Sequence changes in a minibinder against a Plantactinospora thioesterase domain-containing protein

The target is a thioesterase domain-containing protein from Plantactinospora sp. KBS50.

Target sequence: MLGWSFGGIMAHAFATRLRAAGEPVDLLTIVDAYPAPPNPTPLDPRHAVAALLISLGITTDALELDAGQALDLATAQGHPVAALGRDRLAAMAITFAANVALQERYAVTRFTGDALLIESDLRHRLDSEAPGSWSPFITGSVDVVRINVPHGALLNPDPAATIAAAVTNRLTPLG

Starting minibinder: RRRRRIIFYSPVDFLPEDIESRATLVDQLRDRANADITLVGAGDSDALRRLASRVGVRYEVRQSQPSAADLLDPPR

The predicted pose of the binder on its target:
């Protein structure tokens, strides 16, 4: 199981269910994702657009933005998300808020096994200001590999090669 | 002897440039592990569908909160 960002939460949930059902999971890999901290502050829906922009590495002090203002900020900062246009950006903000709400409400159980956590050293602070720990939710060891790139760059070719090597080096050989 | 299966959960909210990056990761995982890759989205995404077609891997769509049936019937 490997999951990036919100996909890391899904990967943990799915791996946990498989192990509880007696199915083998050779490795759980989580790429730059964290469980909600204890007593999380719910994301205010009025802040969803701003929270999306910050997660993409777009600088803003504003807490309440509409998709048009978000597009203007992305354009001004030369961010590739501007190419999607206003309507796609609004849809992304809705999906992002839904995923944050699911992460906050996810009843995290314990995965039986070891995990690999890939961390961005340059993670944007809003996403990580109240990061949870996987330690309570993983019975084995959590091996951490840190990569000095922003969250959005973790799947670029060079970091992707590093992630692939880290995963394969930790897989049990096939019989 | 079964080939290793790797299930890759990816967010559906990504940019066109991210397609190349994710293709690289999928190709490297498949080659290094000699594995069958299944790409899974939290919702339906034309971008993920194009990625799966481009790299020749299976694409499956899951809801944002998996049910017990989804968890017991993993993507292929």
């Amino acid at each position: 199981m490997l999951g990036w960002s919100f996909g890391g939460i899904m990967a943990h949930a799915f791996a946990t269910r498989l192990r509880a059902a007696g199915e083998p999971v050779d490795l759980l890999t989580i790429v730059d994702a964290y469980p909600a901290p204890p007593n999380p502050t719910p994301l205010d829906p009025r802040h969803a657009v701003a929270a999306l922009l910050i997660s993409l590495g777009i600088t803003t002090d504003a807490l309440e933005l509409d998709a048009g203002q978000a597009l203007d900020l992305a354009t001004a900062q030369g961010h590739p998300v501007a190419a999607l246009g206003r309507d796609r950006l609004a849809a992304m903000a809705i999906t992002f808020a839904a995923n944050v709400a699911l992460q906050e409400r996810y009843a995290v159980t314990r995965f039986t096994g070891d995990a690999l956590l890939i961390e961005s050293d340059l993670r944007h602070r809003l996403d990580s200001e109240a990061p949870g720990s996987w330690s309570p939710f993983i019975t084995g060891s959590v091996d951490v590999v840190r990569i000095n790139v922003p969250h959005g760059a973790l799947l670029n070719p060079d970091p992707a090669a590093t992630i692939a090597a880290a995963v394969t080096n930790r897989l049990t050989p096939l019989g | 002897r079964r080939r290793r299966r790797i299930i890759f959960y990816s967010p559906v909210d990504f940019l066109p440039e991210d397609i190349e990056s994710r293709a690289t990761l999928v190709d490297q995982l498949r080659d290094r592990a000699n594995a069958d890759i299944t790409l899974v989205g939290a919702g339906d995404s034309d971008a993920l569908r194009r990625l799966a077609s481009r790299v020749g891997v299976r694409y499956e769509v899951r809801q944002s909160q998996p049910s017990a049936a989804d968890l017991l019937d993993p993507p292929r």

All structures and effects on binding described here are computed, not measured.

Step 1 makes Asp70Ser/Leu72Phe in the binder's third helix, where neither original residue keeps steady contact with the target. Predicted affinity is about the same, so the starting design remains the running best. The binder shifts and Phe72 meets target Met10, Ala13 and Tyr106, with no evident net benefit.

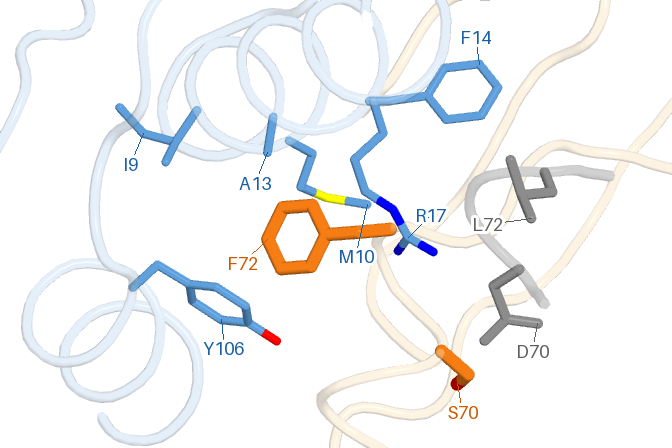
Asp70Ser/Leu72Phe near target Met10, Ala13 and Tyr106, with the old binder overlaid on the new pose (old side chains gray, new orange, target residues blue). Only one of the repeated predictions is pictured each time, with dashes for its possible hydrogen bonds; only those that persist from model to model count as bonds in the text.

Step 2 places Arg4Trp/Tyr9Phe in the first strand. Arg4 forms a salt bridge with target Asp26 and a hydrogen bond to the Thr172 backbone, while Tyr9 lies against target Met1, Gly7, Met10, Ala11 and Phe14. The pair is predicted to boost binding and is carried forward. Trp4 rests on target Asp26, Leu171, Thr172 and Leu174, and Phe9 keeps the tyrosine's contacts. Broader packing or removal of a hydroxyl from nonpolar surroundings could explain the gain.

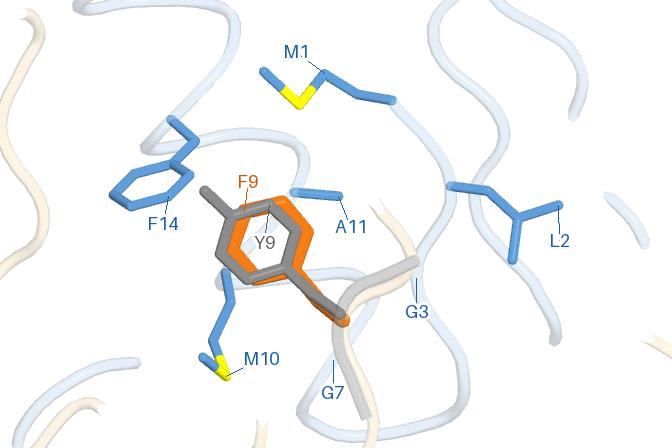
Tyr9Phe among target Met1, Gly7, Met10, Ala11 and Phe14.

Step 3, Phe8Tyr/Leu29Phe, alters a first-strand residue touching target Leu2 and a first-helix residue touching target Leu2, Ala164 and Val167. The variant ranks lower than the running best. Phe29 adds target Ile163, but the binder shifts, Tyr8 moves to target Leu155, and Phe9 leaves target Met1. The added bulk may displace the strand.

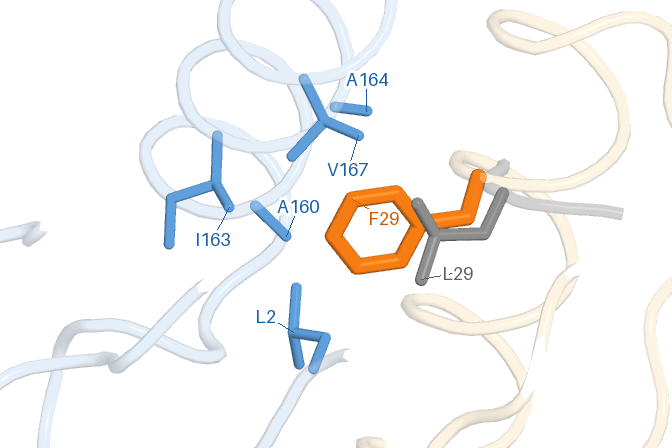
Leu29Phe beside target Leu2, Ile163, Ala164 and Val167.

Step 4 introduces Val12Pro/Leu25Phe/Ala42Val. Loop residue Val12 grazes target Thr95, first-helix Leu25 contacts target Leu155, Ala160 and Ile163, and second-strand Ala42 touches target Met10. Predicted affinity is much higher, and this design becomes the running best. In a shifted pose, Pro12 settles against target Thr95, Phe25 additionally reaches target Leu2 and Ala164, and Val42 stays on target Met10. The ring may fill its hydrophobic site better and proline may stiffen the loop, though their contributions cannot be separated.

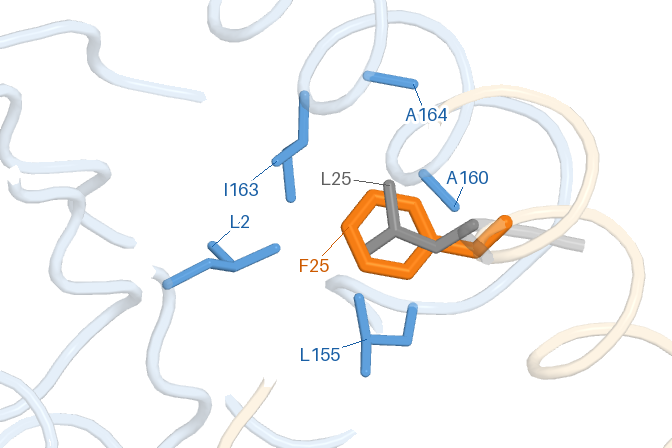
Leu25Phe among target Leu2, Leu155, Ala160, Ile163 and Ala164.

Step 5, Phe9Tyr/Pro66Leu/Asp73Phe, returns a hydroxyl to the nonpolar site around binder position 9 and alters two loop residues: Pro66, on target Met10 and Leu102, and Asp73, which skims target Phe14. It comes out behind in the prediction. Tyr9 keeps the same partners and Phe73 finds target Leu102, Arg105 and Tyr106, but Leu66 disengages. The hydroxyl or the lost proline packing may be responsible.

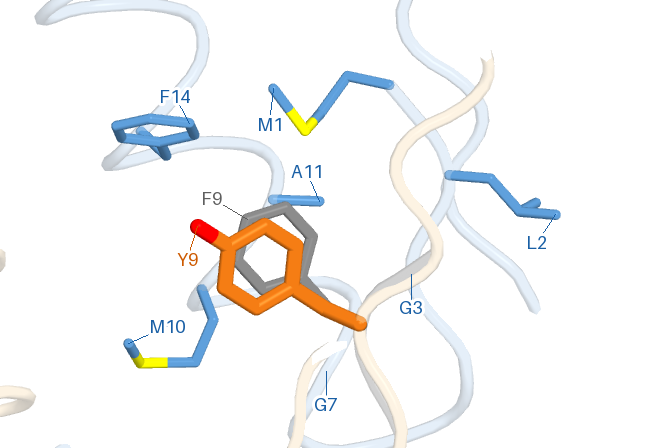
Phe9Tyr among target Met1, Gly7, Met10, Ala11 and Phe14.

Step 6 tests Ser21Ile/Leu29Asn/Ser64Thr. First-helix Ser21 hydrogen bonds to the backbone of target Leu155, Leu29 sits against target Leu2, Ala164 and Val167, and loop residue Ser64 touches target Ala98. The design is predicted to bind far worse. It cannot be placed reliably, so contacts offer no explanation, although burying a polar asparagine among hydrophobic residues is plausibly costly.

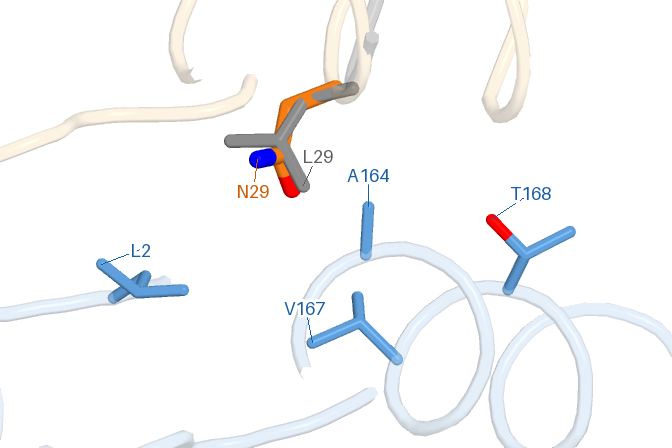
Leu29Asn with target Leu2, Ala164, Val167 and Thr168.

In step 7, Asp70Leu/Pro75Phe replaces a third-helix residue that brushes target Phe14 and a tail proline that rests on it. Predicted affinity is lower. Phe75 keeps that contact, but Leu70 has no stable partner, and binder Leu71 and Pro74 both leave target Phe14. The proline may help shape the tail around this ring.

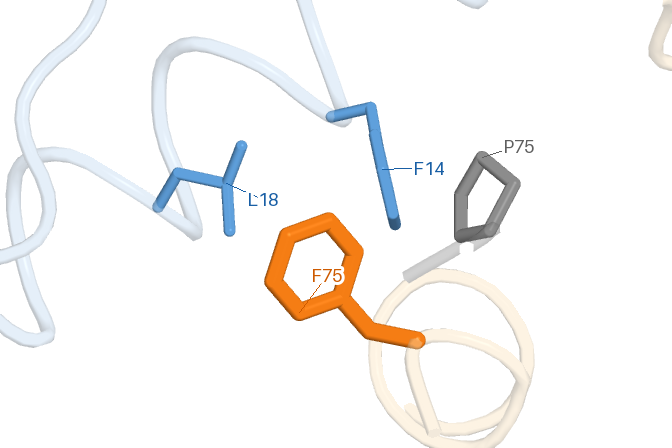
Pro75Phe beside target Phe14 and Leu18.

Step 8, Trp4Arg/Pro66Gly, removes the tryptophan lying on target Asp26 and Leu171 and the proline lying on target Met10 and Leu102. The changes are predicted to diminish binding. Arg4 regains its salt bridge and hydrogen bond, while Gly66 makes no lasting contact. The restored polar bonds apparently fail to offset lost packing or a more flexible loop.

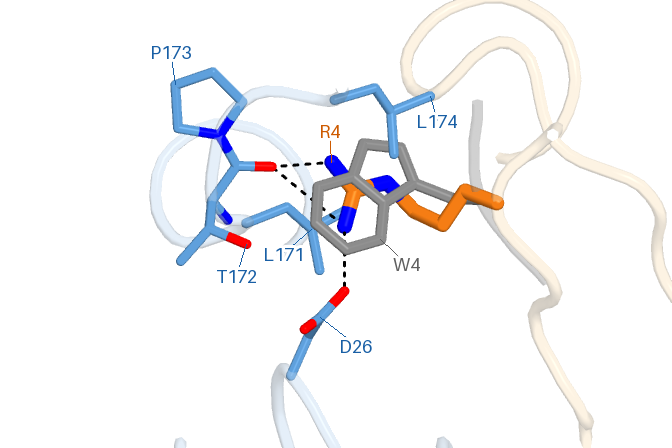
Trp4Arg near target Asp26, Leu171, Thr172 and Leu174.

Step 9 makes Phe8His/Arg32Met/Gln65Asn. Phe8 touches target Leu2 and Trp4, first-helix Arg32 touches target Thr168, and loop residue Gln65 touches target Ala98. The variant ranks far lower. Met32 adds target Ala164 and Ala165, but the binder moves, His8 switches to target Phe6, and Asn65 detaches. Binder Phe9 loses its backbone hydrogen bond with target Leu2, suggesting that strand pairing is disrupted.

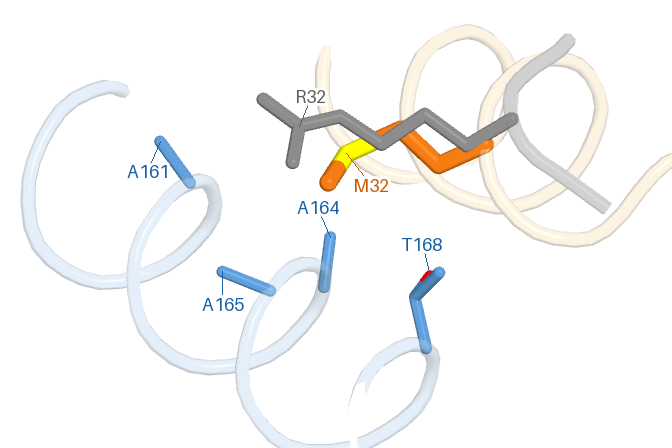
Arg32Met near target Ala164, Ala165 and Thr168.

Step 10, Ile7Ala/Gln28Lys, involves a first-strand residue that covers target Met1 and pairs with the Leu2 backbone, and a first-helix residue on target Ala161. Predicted affinity is much lower. Lys28 retains its partner, whereas Ala7 keeps only the backbone bond. The strand probably needs side-chain packing as well as pairing, though the added charge could also matter.

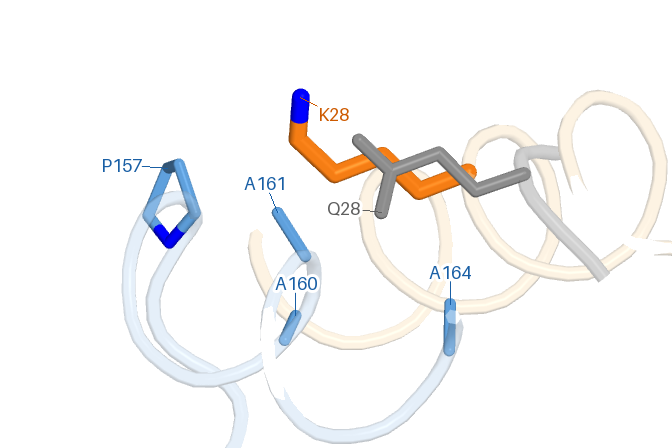
Gln28Lys near target Pro157, Ala160, Ala161 and Ala164.

Step 11 introduces Ile6Tyr/Leu15Met. First-strand Ile6 contacts target Leu2, and loop residue Leu15 contacts target Pro80, Val81 and Leu84. The design comes out far behind in the prediction. Met15 trades target Pro80 for Met92. Binder Tyr6 and Phe8 now pair with the backbone of target Leu2, and binder Trp4 loses its contacts, suggesting an unfavorable slip in strand register.

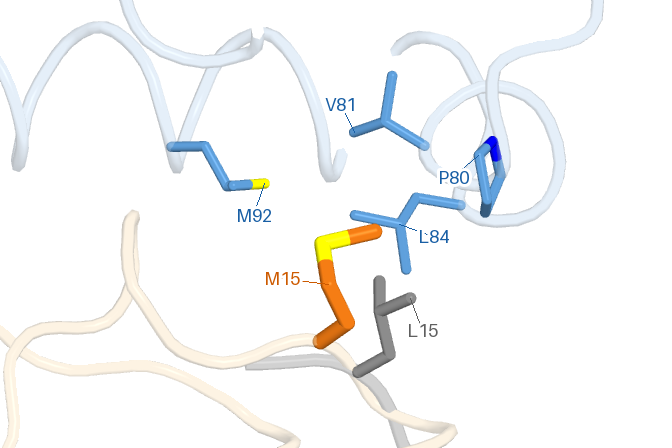
Leu15Met among target Pro80, Val81, Leu84 and Met92.

In step 12, Pro11Thr/Leu71Ile replaces a loop proline on target Trp4 and a third-helix leucine on target Phe14. The variant is predicted to bind worse. Thr11 contacts target Phe6 instead, and Ile71 only grazes target Phe14 and Arg17. These beta-branched side chains may fit the original aromatic partners less closely.

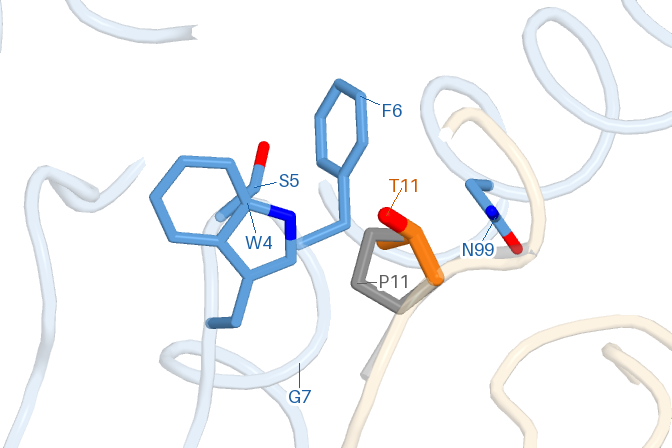
Pro11Thr near target Trp4, Ser5 and Phe6.

Step 13, Asp13Glu/Asp18Glu, lengthens two acidic side chains. Loop residue Asp13 touches target Met92, while first-helix Asp18 has no steady partner. The design ranks higher and becomes the running best. Glu13 stays on target Met92 and Glu18 just reaches target Gly152. Elsewhere, Pro11 gains target Phe6 and Leu71 gains target Arg17. These modest differences do not clearly explain the improvement.

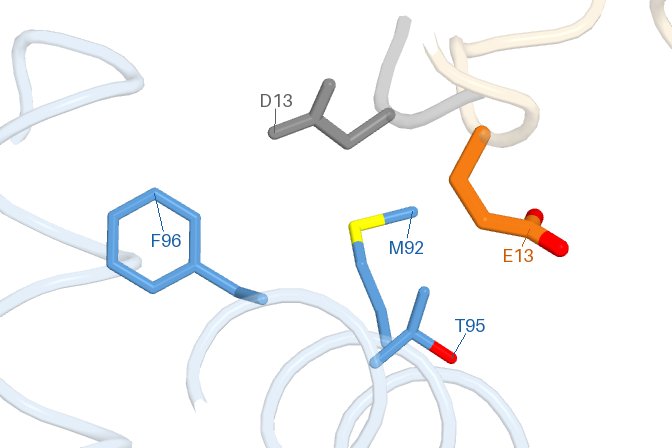
Asp13Glu beside target Met92, Thr95 and Phe96.

Step 14 tests Leu29Ile/Arg32Gly/Val42Phe. Leu29 contacts target Leu2, Ala164 and Val167, Arg32 contacts target Thr168, and Val42 contacts target Met10. The combination is predicted to diminish binding. Phe42 adds target Phe14 and Leu102, but Ile29 keeps only target Ala164 and Gly32 makes marginal contact. The first helix may be less well seated, and the new ring may crowd binder Arg62 and Leu71, which both lose contacts.

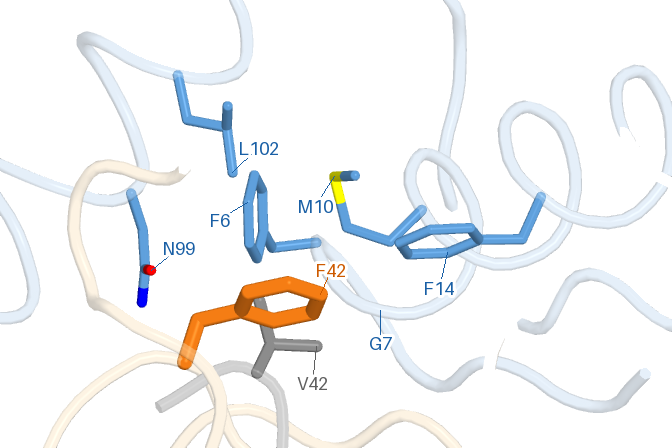
Val42Phe among target Met10, Phe14 and Leu102.

Step 15 makes Glu17Gly/Gln65Ile/Ala68Leu. First-helix Glu17 rests on target Pro80, Gln65 lightly touches target Leu102, and third-helix Ala68 has no regular contact. The design is predicted to bind much worse. Ile65 reaches target Ala13 and Tyr106 and Leu68 reaches target Phe14, but Gly17 disengages and Leu15 leaves target Leu84. Glycine may loosen the start of the helix and the adjoining loop.

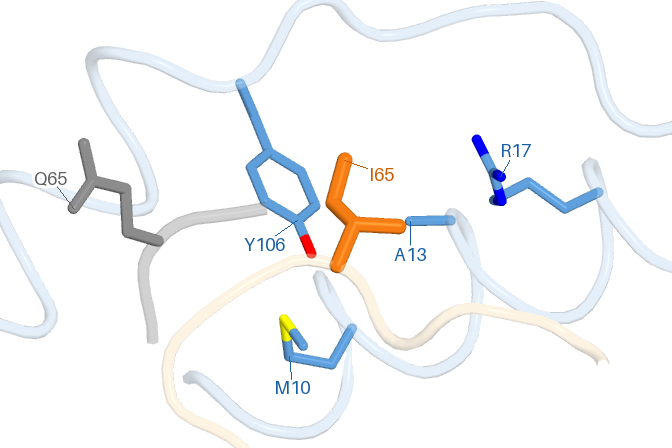
Gln65Ile near target Ala13 and Tyr106, with the old binder overlaid on the new pose.

Step 16, Ser21Asp/Gln65Ile, again replaces the glutamine near target Leu102, along with the serine that bonds to the backbone of target Leu155 and touches Pro157. The variant ranks lower. Ile65 contacts target Ala13, Leu102 and Tyr106, while Asp21 keeps only target Pro157. A charged aspartate cannot donate a hydrogen bond as serine can, which may contribute to the decline.

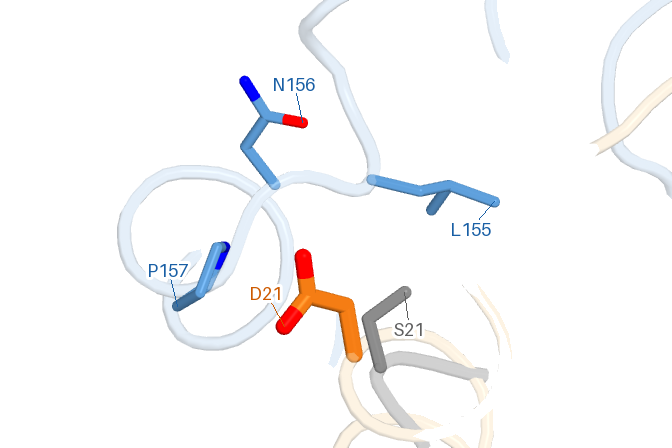
Ser21Asp beside target Leu155, Asn156 and Pro157.

The best design overall comes from step 13 and carries Arg4Trp/Tyr9Phe/Val12Pro/Asp13Glu/Asp18Glu/Leu25Phe/Ala42Val. It is predicted to bind far better than the starting design, with a confidently modelled interface.

Final sequence: RRRWRIIFFSPPEFLPEEIESRATFVDQLRDRANADITLVGVGDSDALRRLASRVGVRYEVRQSQPSAADLLDPPR

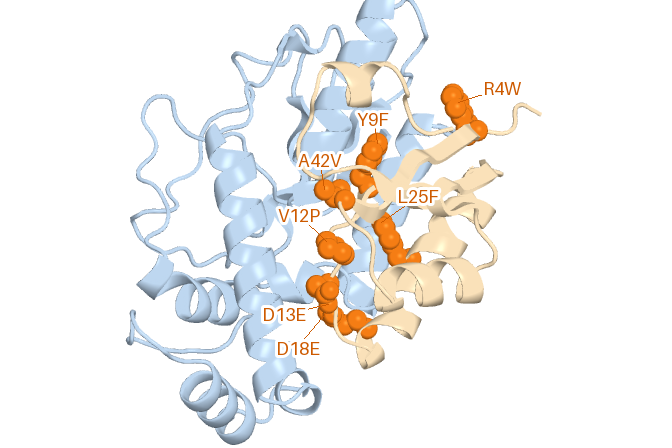
The final complex, with the target pale blue, the binder pale orange and side chains that differ from the start as orange spheres.

The predictions favor a binder whose first strand pairs with the backbone of target Leu2 and Trp4 through positions 7 and 9, supported by hydrophobic binder residues Trp4, Ile6, Ile7, Phe8 and Phe9. In the first helix, they favor a small hydrogen-bonding serine at 21, an aromatic ring at 25 and leucine at 29, facing the largely nonpolar target surface from Leu155 to Val167. Binder Pro11, Leu15, Val42 and Pro66 supply further nonpolar packing, while Leu71, Pro74 and Pro75 gather around target Phe14. Proline at 12 and glutamates at 13 and 18 complete the preferred design.

The predictions disfavor combinations that shift the strand pairing, shrink Ile7, put polar groups at binder positions 8, 9 or 29, or replace contacting prolines and helix residues with glycine. New hydrophobic contacts at the margins generally do not rescue designs that lose established ones. Because every step combines changes, these preferences for individual positions remain inferences.